# Side-chain changes in a minibinder against a Phycisphaerae deacylase

The target is an NAD-dependent protein deacylase from Phycisphaerae. The site considered here consists of helical segments and adjoining loops, with a mixture of nonpolar, polar and charged side chains.

Target sequence: MDSQAIKQAAVLLMQAKSVCVSTGAGMSAESGMPTFRDDETGLWSKFNPDELATPQAFRRDPVKVWAWYRWRRQELAKIQPHAGHITLAEWEQRVPDFVLVTQNIDGLHHRAGSKNVLELHGRLDVARCTFCDYQVQGLEDLGPDPACPLCQKRLRPGVVWFNEPLPGEAIEAAFDAARRCQVFLLIGTSGVVQPAASLAGVAKSMGAAVIEVNPNATELSYLADAIVRAGCRDALTEIDAAWRRMAS

Starting binder, 93 residues: GLLKKFYKVYYTLYTQGDAKEGEKLIKKYYKEAMAIGTREAIKDMKTIVVASLMIVRELQKNPDKTEEEYKELDEFDKVLKKYEKILKEKLAQ

This is the structural model for those sequences.
């Protein structure tokens, strides 16, 4: 791990009064969140995500779609946030203006203590009514085709599917944060996944310092002023240690 | 506001795959922002332009595009780069 990059990142963060963070799948993978192909039963690895994660798939076979999300919810119940999640929550308390934007649906940032989180793709642990405004949060099994207790219409997973618009208020807040921040952290995302690429580009164009945390080069690496080539957990904890040493 | 306009561009490009319509929207929004002329309007328009450029560049790397679709994206890229340069210069004044 590059000690110069760690020190540079820590200096930038220590001086910043406004920080915007974007986290992607790499952040959740280090907690053990299974991918589509990690299904130990073999039941779901045969399906294309478009067959399960679209409103069309849900209309055709809501029981099949719920069975997949029930499996993913069961797997989510087995994992915990890692030290990187905890570190970001602690940084929120040190920086006056701190916004975390995540593509992840696992809620691990909230579970780690982060408060100002913009969840652009919704939550795996939320179910909401397809007709009224009822929703429920939690990982308890809802059954194969759960009904709304208020209106008896079908409940759906509280995630944003392919072919669905991203939530407009959350997107606006994310772009507002990106264009005002002094430091933008790009953590565990690839450069091809929107809106992370657009947020990083906007932050850079407005004069923010960009820090990339990713074990691999990405198509966004050219934007970065500091690059930490390590996993999210190790990188964030090492940056935090350097920050604390400088602040003492 | 102008960030709602970006959301419409995002949807047009990313969901509908229509680079020509995206370009028309950007040109319309650019004209509106320049007519308003305030620092806030220029800053908002620069935000939209830069975010749109990042989307266009992502789509240019998609191997499933036709030759005509790449040409449309390249033309849009040129418009966005031109606007970004002008807007950057205005904000520097």
């Amino acid at each position: 791990m590059d000690s110069q990059a760690i020190k540079q990142a820590a200096v930038l963060l220590m001086q910043a009064k406004s920080v915007c963070v974007s986290t992607g799948a790499g952040m959740s993978a280090e907690s053990g969140m299974p991918t589509f192909r990690d299904d130990e039963t073999g039941l779901w690895s045969k399906f294309n995500p478009d067959e399960l994660a679209t409103p069309q798939a849900f209309r055709r076979d809501p029981v099949k779609v719920w069975a997949w999300y029930r499996w993913r919810r069961q797997e989510l119940a087995k994992i915990q946030p890692h030290a990187g999640h905890i570190t970001l929550a602690e940084w929120e308390q040190r920086v006056p203006d701190f916004v975390l934007v995540t593509q992840n649906i696992d809620g691990l940032h909230h579970r780690a203590g982060s408060k100002n989180v913009l969840e652009l793709h919704g939550r795996l642990d939320v179910a909401r009514c397809t007709f009224c405004d009822y929703q429920v949060q939690g990982l308890e099994d809802l059954g194969p085709d759960p009904a709304c207790p208020l209106c008896q219409k079908r409940l759906r997973p509280g995630v944003v599917w392919f072919n669905e618009p991203l939530p407009g208020e959350a997107i606006e807040a994310a772009f507002d944060a990106a264009r005002r921040c002094q430091v933008f952290l790009l953590i565990g995302t690839s450069g091809v996944v929107q809106p992370a690429a657009s947020l990083a580009g906007v932050a850079k164009s407005m004069g923010a310092a960009v820090i990339e945390v990713n074990p691999n080069a990405t198509e966004l690496s050219y934007l970065a002023d500091a690059i930490v080539r390590a996993g999210c957990r190790d990188a964030l904890t090492e940056i935090d240690a350097a920050w604390r040493r400088m602040a003492s | 506001g102008l960030l709602k306009k970006f959301y419409k561009v995002y949807y047009t490009l990313y969901t509908q795959g229509d680079a020509k319509e995206g370009e028309k929207l950007i040109k319309k929004y650019y004209k509106e922002a320049m007519a308003i002329g305030t620092r806030e309007a220029i800053k908002d328009m620069k935000t939209i332009v830069v975010a749109s450029l990042m989307i266009v560049r992502e789509l240019q790397k998609n191997p499933d595009k036709t030759e005509e679709e790449y040409k449309e994206l390249d033309e849009f890229d040129k418009v966005l780069k031109k606007y970004e340069k002008i807007l950057k210069e205005k904000l520097a004044q």

The binder meets the site with its first and third helices. All structures and all shifts in binding described here are computed, not measured. Each step is made on the best design so far, called the reference, and is compared with it.

## Helix 3 against target R179 and G201–M206

Step 1. For V50W, the predicted verdict on binding is strongly unfavorable. In the reference, binder V50 rests against target G201, V202 and S205, whereas the tryptophan variant cannot be placed reliably. The helices probably approach too closely here to admit an indole ring, and V50 stays.

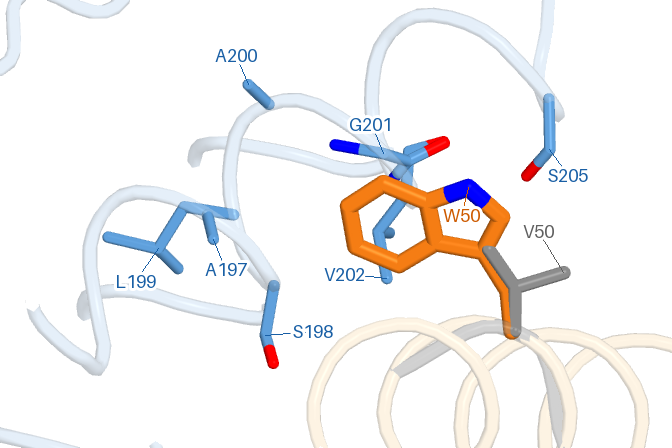
V50W laid onto the reference pose near target G201, V202 and S205, with the old side chain in gray, the new one in orange and target residues in blue. These views use one predicted model apiece and draw its polar contacts as dashes; the text goes by what most predictions agree on, which may be fewer bonds.

Step 2. It would seem that V50Y leaves predicted affinity far lower. The valine's contacts again give way to an uncertain binding mode. Both aromatic replacements fare badly, which suggests that this patch suits a compact side chain. The reference is unchanged.

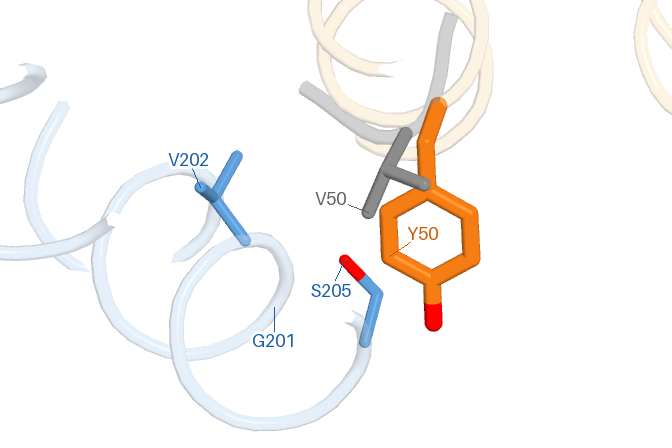
V50Y beside target G201, V202 and S205.

Step 3. The D44G variant is predicted to bind the target worse. Binder D44 forms a salt bridge with target R179, and the variant has no dependable placement. Glycine removes the charge and also tends to destabilize helices, so either effect may contribute. D44 is retained.

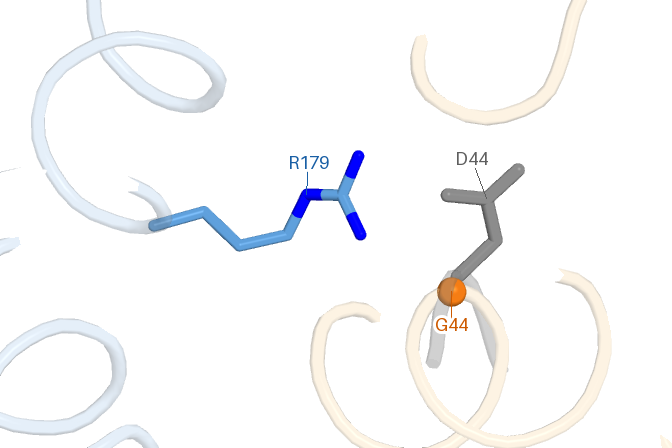
D44G opposite target R179.

Step 4. Introduced into the binder, K43L gives an improved computed affinity. Lysine and leucine both lie against target M206, but leucine may offer the methionine a better nonpolar partner. Elsewhere, binder F6 gains contact with target P195, and binder Y10 gains a hydrogen bond to the target Q194 backbone. Binder M54 and E58 lose their respective contacts with target A197 and V192. The benefit therefore need not be local. K43L enters the reference.

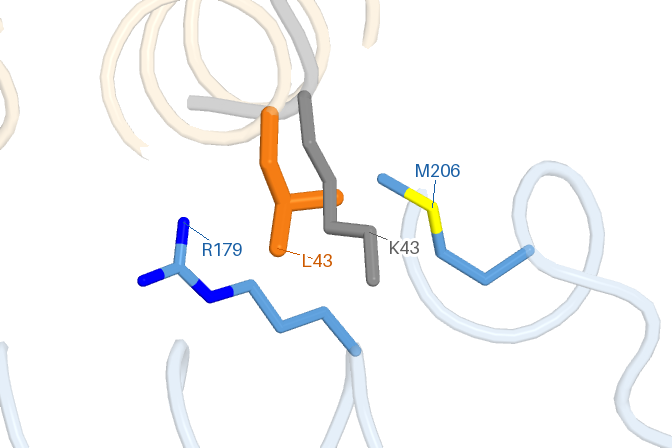
K43L with target R179 and M206.

## Helix 1 against target L166–D176, and the flank at Y222

Step 5. Given L2F/R57M, binding is expected to improve. Neither original residue holds a persistent contact with the target. After the changes, binder F2 meets target F175 and binder M57, on helix 3, meets target Y222, while binder L3 picks up target G168. Both new side chains plausibly help by laying nonpolar surface against an aromatic ring, although their contributions cannot be separated. Both are carried forward.

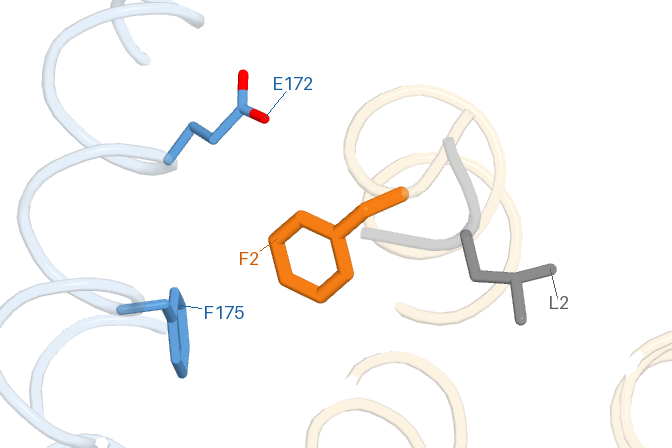
L2F near target E172 and F175.

Step 6. With Y7P included, the binder is predicted to outbind the reference by a wide margin. Binder Y7 touches target G168 and I171 and hydrogen-bonds to the target L166 backbone. Proline keeps the packing and gives up the hydrogen bond. Binder L3 shifts from target G168 to F175 and D176, and binder Y10 gains target L166. Meanwhile, binder F2 leaves target F175 and binder F6 leaves target P195.

Proline usually disrupts a helix, but here its compact ring may let the early part of helix 1 settle more favorably on the target. Y7P joins the reference.

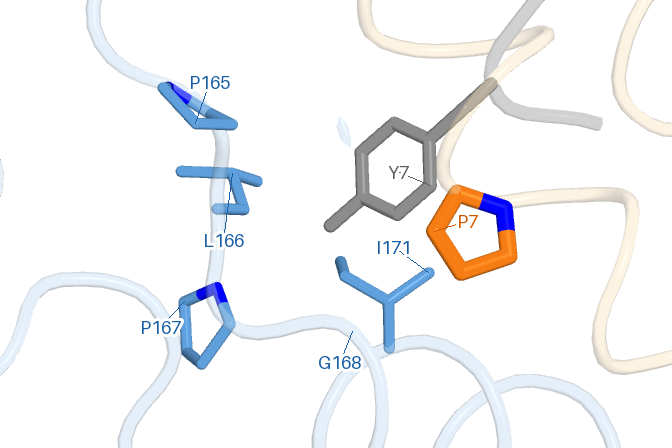
Y7P beside target P165, L166, P167, G168 and I171.

Step 7. For P7K, the modelled verdict is strongly unfavorable. Proline's contacts with target G168 and I171 disappear, and lysine finds no lasting partner. Binder L3 also loses target F175 and D176, and binder Y10 loses target P195. New contacts at binder K46, V50 and E58 evidently do not compensate. Taken with tyrosine, lysine suggests that long side chains seat this helix less well than proline does. P7 stays.

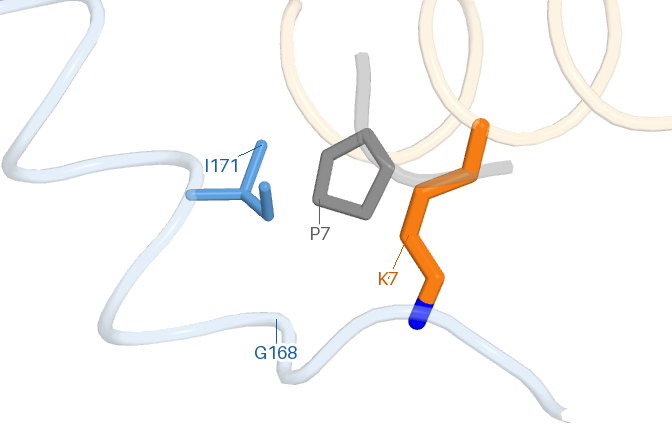
P7K facing target G168 and I171.

## Helix 3 against target E219 and the F175–S198 surface

Step 8. K61N appears to leave predicted affinity about where it is. Binder K61 forms a salt bridge with target E219, whereas asparagine makes no sustained contact. The ion pair may be worth little because water competes for charges at the edge of an interface. The reference keeps K61.

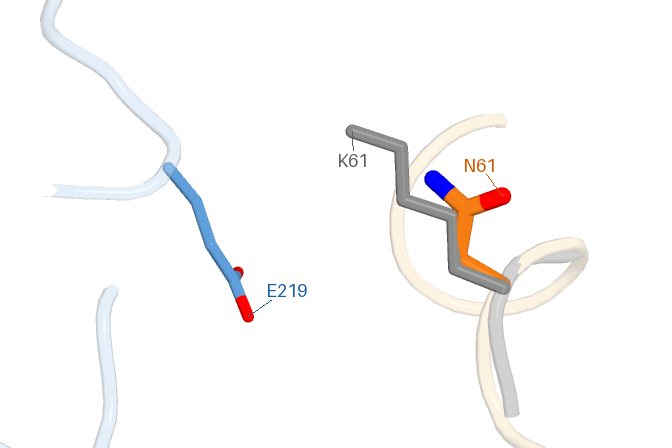
K61N opposite target E219.

Step 9. The A51N/M54N variant is computed to bind the target far worse. In the reference, binder A51 touches target F175 and hydrogen-bonds through its backbone to target S198, while binder M54 covers target A197, S198 and G201. The variant yields no trustworthy arrangement on the target. Burying polar amides in this closely packed region is a likely cost, but neither change can be blamed alone. Both are set aside.

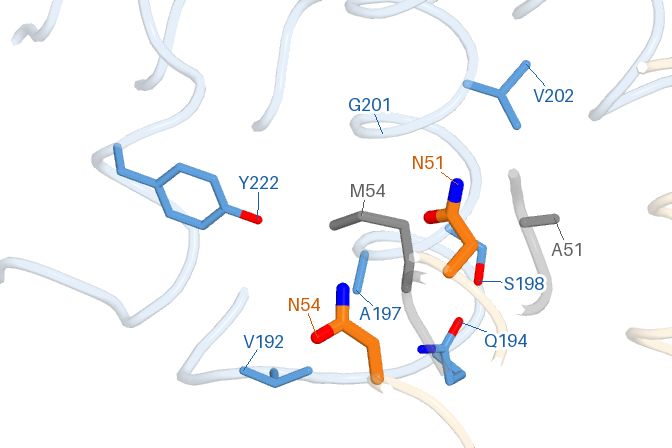
A51N/M54N with target Q194, A197, S198, G201 and their neighbors.

Step 10. Introduced alone, M54F leaves the modelled affinity roughly conserved. Phenylalanine covers target A197, S198 and G201 as methionine does, reaches target L223, and adds a hydrogen bond from its backbone to target Q194. Binder Y10, however, no longer packs against Q194. The position seems to accept either large nonpolar side chain, and the added contacts bring no clear advantage. M54 remains.

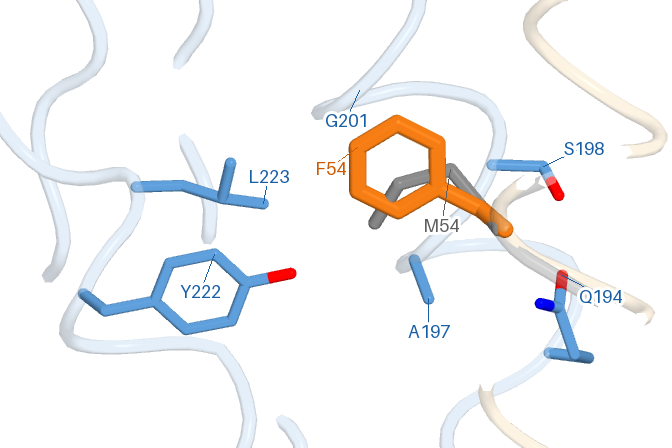
M54F among target Q194, A197, S198, G201, Y222 and L223.

Step 11. Given A51I, binding is expected to be greatly diminished. Isoleucine contacts target F175 and S198 but lacks alanine's backbone hydrogen bond to S198. Binder L3 and F6 both lose target F175, and L3 also loses target D176, although binder Y10, K46 and T47 gain hydrogen bonds. The branched side chain probably crowds helix 1 away from F175. A need for small size at position 51 would also fit the result for A51N/M54N. A51 is kept.

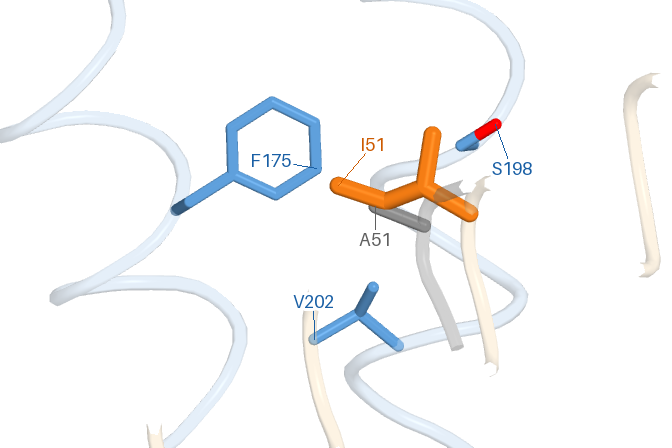
A51I beside target F175, S198 and V202.

## The rim at target N163, M206 and V192–Q194

Step 12. With Q16I included, the binder is predicted to track the reference closely. Neither glutamine nor isoleucine engages the target steadily from this helix 1 position, which may explain why its polarity matters little. The change is not adopted.

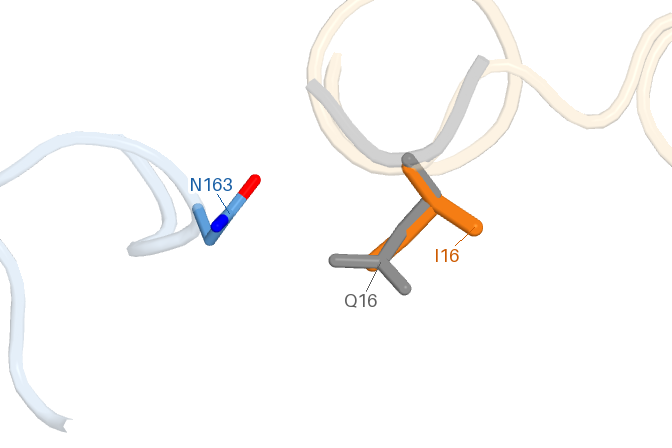
Q16I with target N163.

Step 13. For L43K, the computed verdict on binding is neutral. Binder L43 lies against target R179 and M206, and the restored lysine only grazes them. The advantage of leucine in step 4 is thus not evident in this background. The intervening changes may have reduced its importance, but the contacts do not settle the matter. L43 stays.

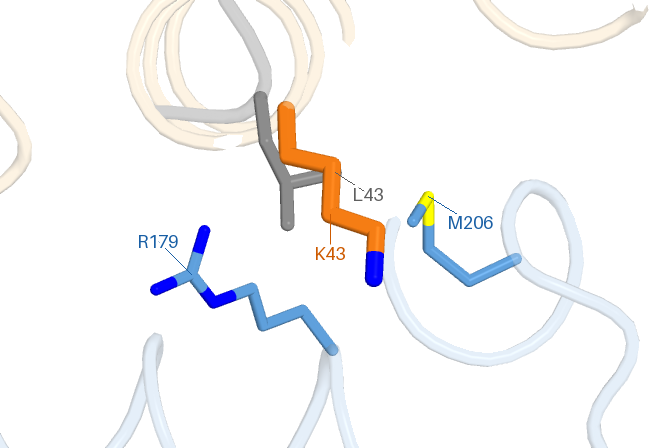
L43K next to target R179 and M206.

Step 14. It would seem that E58T leaves predicted affinity much as it is. Binder E58 touches target V193 and hydrogen-bonds to target Q194. Threonine also bonds to Q194, adds a hydrogen bond to the target V192 backbone, and packs against both residues. Binder M54 and I55 gain contacts with Q194, and binder K61 gains packing with target E219. Either polar side chain apparently serves this loop, and the reference keeps E58.

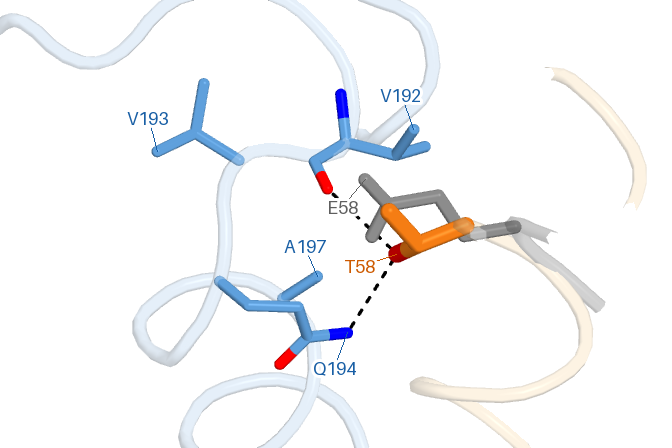
E58T beside target V192, V193, Q194 and A197.

## The interface as a whole

The best design is the reference established in step 6. It carries L2F/Y7P/K43L/R57M, has a confidently modelled interface, and is predicted to bind far better than the starting binder.

Its sequence: GFLKKFPKVYYTLYTQGDAKEGEKLIKKYYKEAMAIGTREAILDMKTIVVASLMIVMELQKNPDKTEEEYKELDEFDKVLKKYEKILKEKLAQ

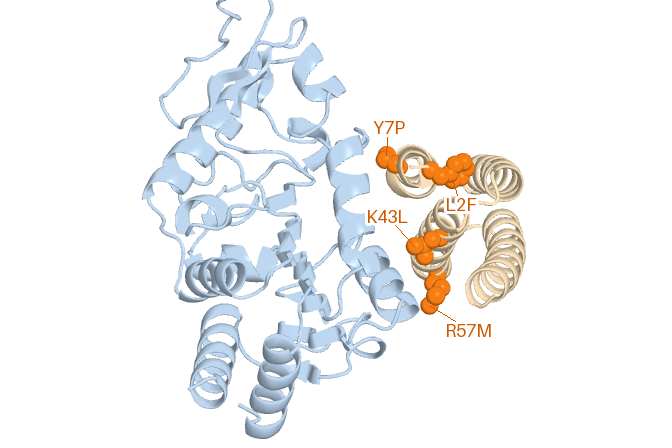
The whole final complex, with the target in pale blue, the binder in pale orange and side chains that differ from the start as orange spheres.

The predictions favor a binder that brings both helices onto target F175, through L3 and F6 on helix 1 and T47 and A51 on helix 3. On helix 1, they strongly prefer proline to tyrosine or lysine at position 7, against target G168 and I171, with binder Y10 spanning target L166, Q194 and P195. Binder F2 and M57 are favored as a pair when introduced, although neither keeps a steady contact in the best design.

On helix 3, the predictions favor compact valine at 50, small alanine at 51, a large nonpolar residue at 54, and aspartate at 44 to pair with target R179. In the best design there is more latitude at binder positions 16, 43, 58 and 61. The changes they disfavor are aromatic bulk at 50, isoleucine at 51, asparagines at 51 and 54 together, glycine at 44 and lysine at 7. Overall, a close fit around target F175 and V202 appears to matter more to predicted binding than additional hydrogen bonds.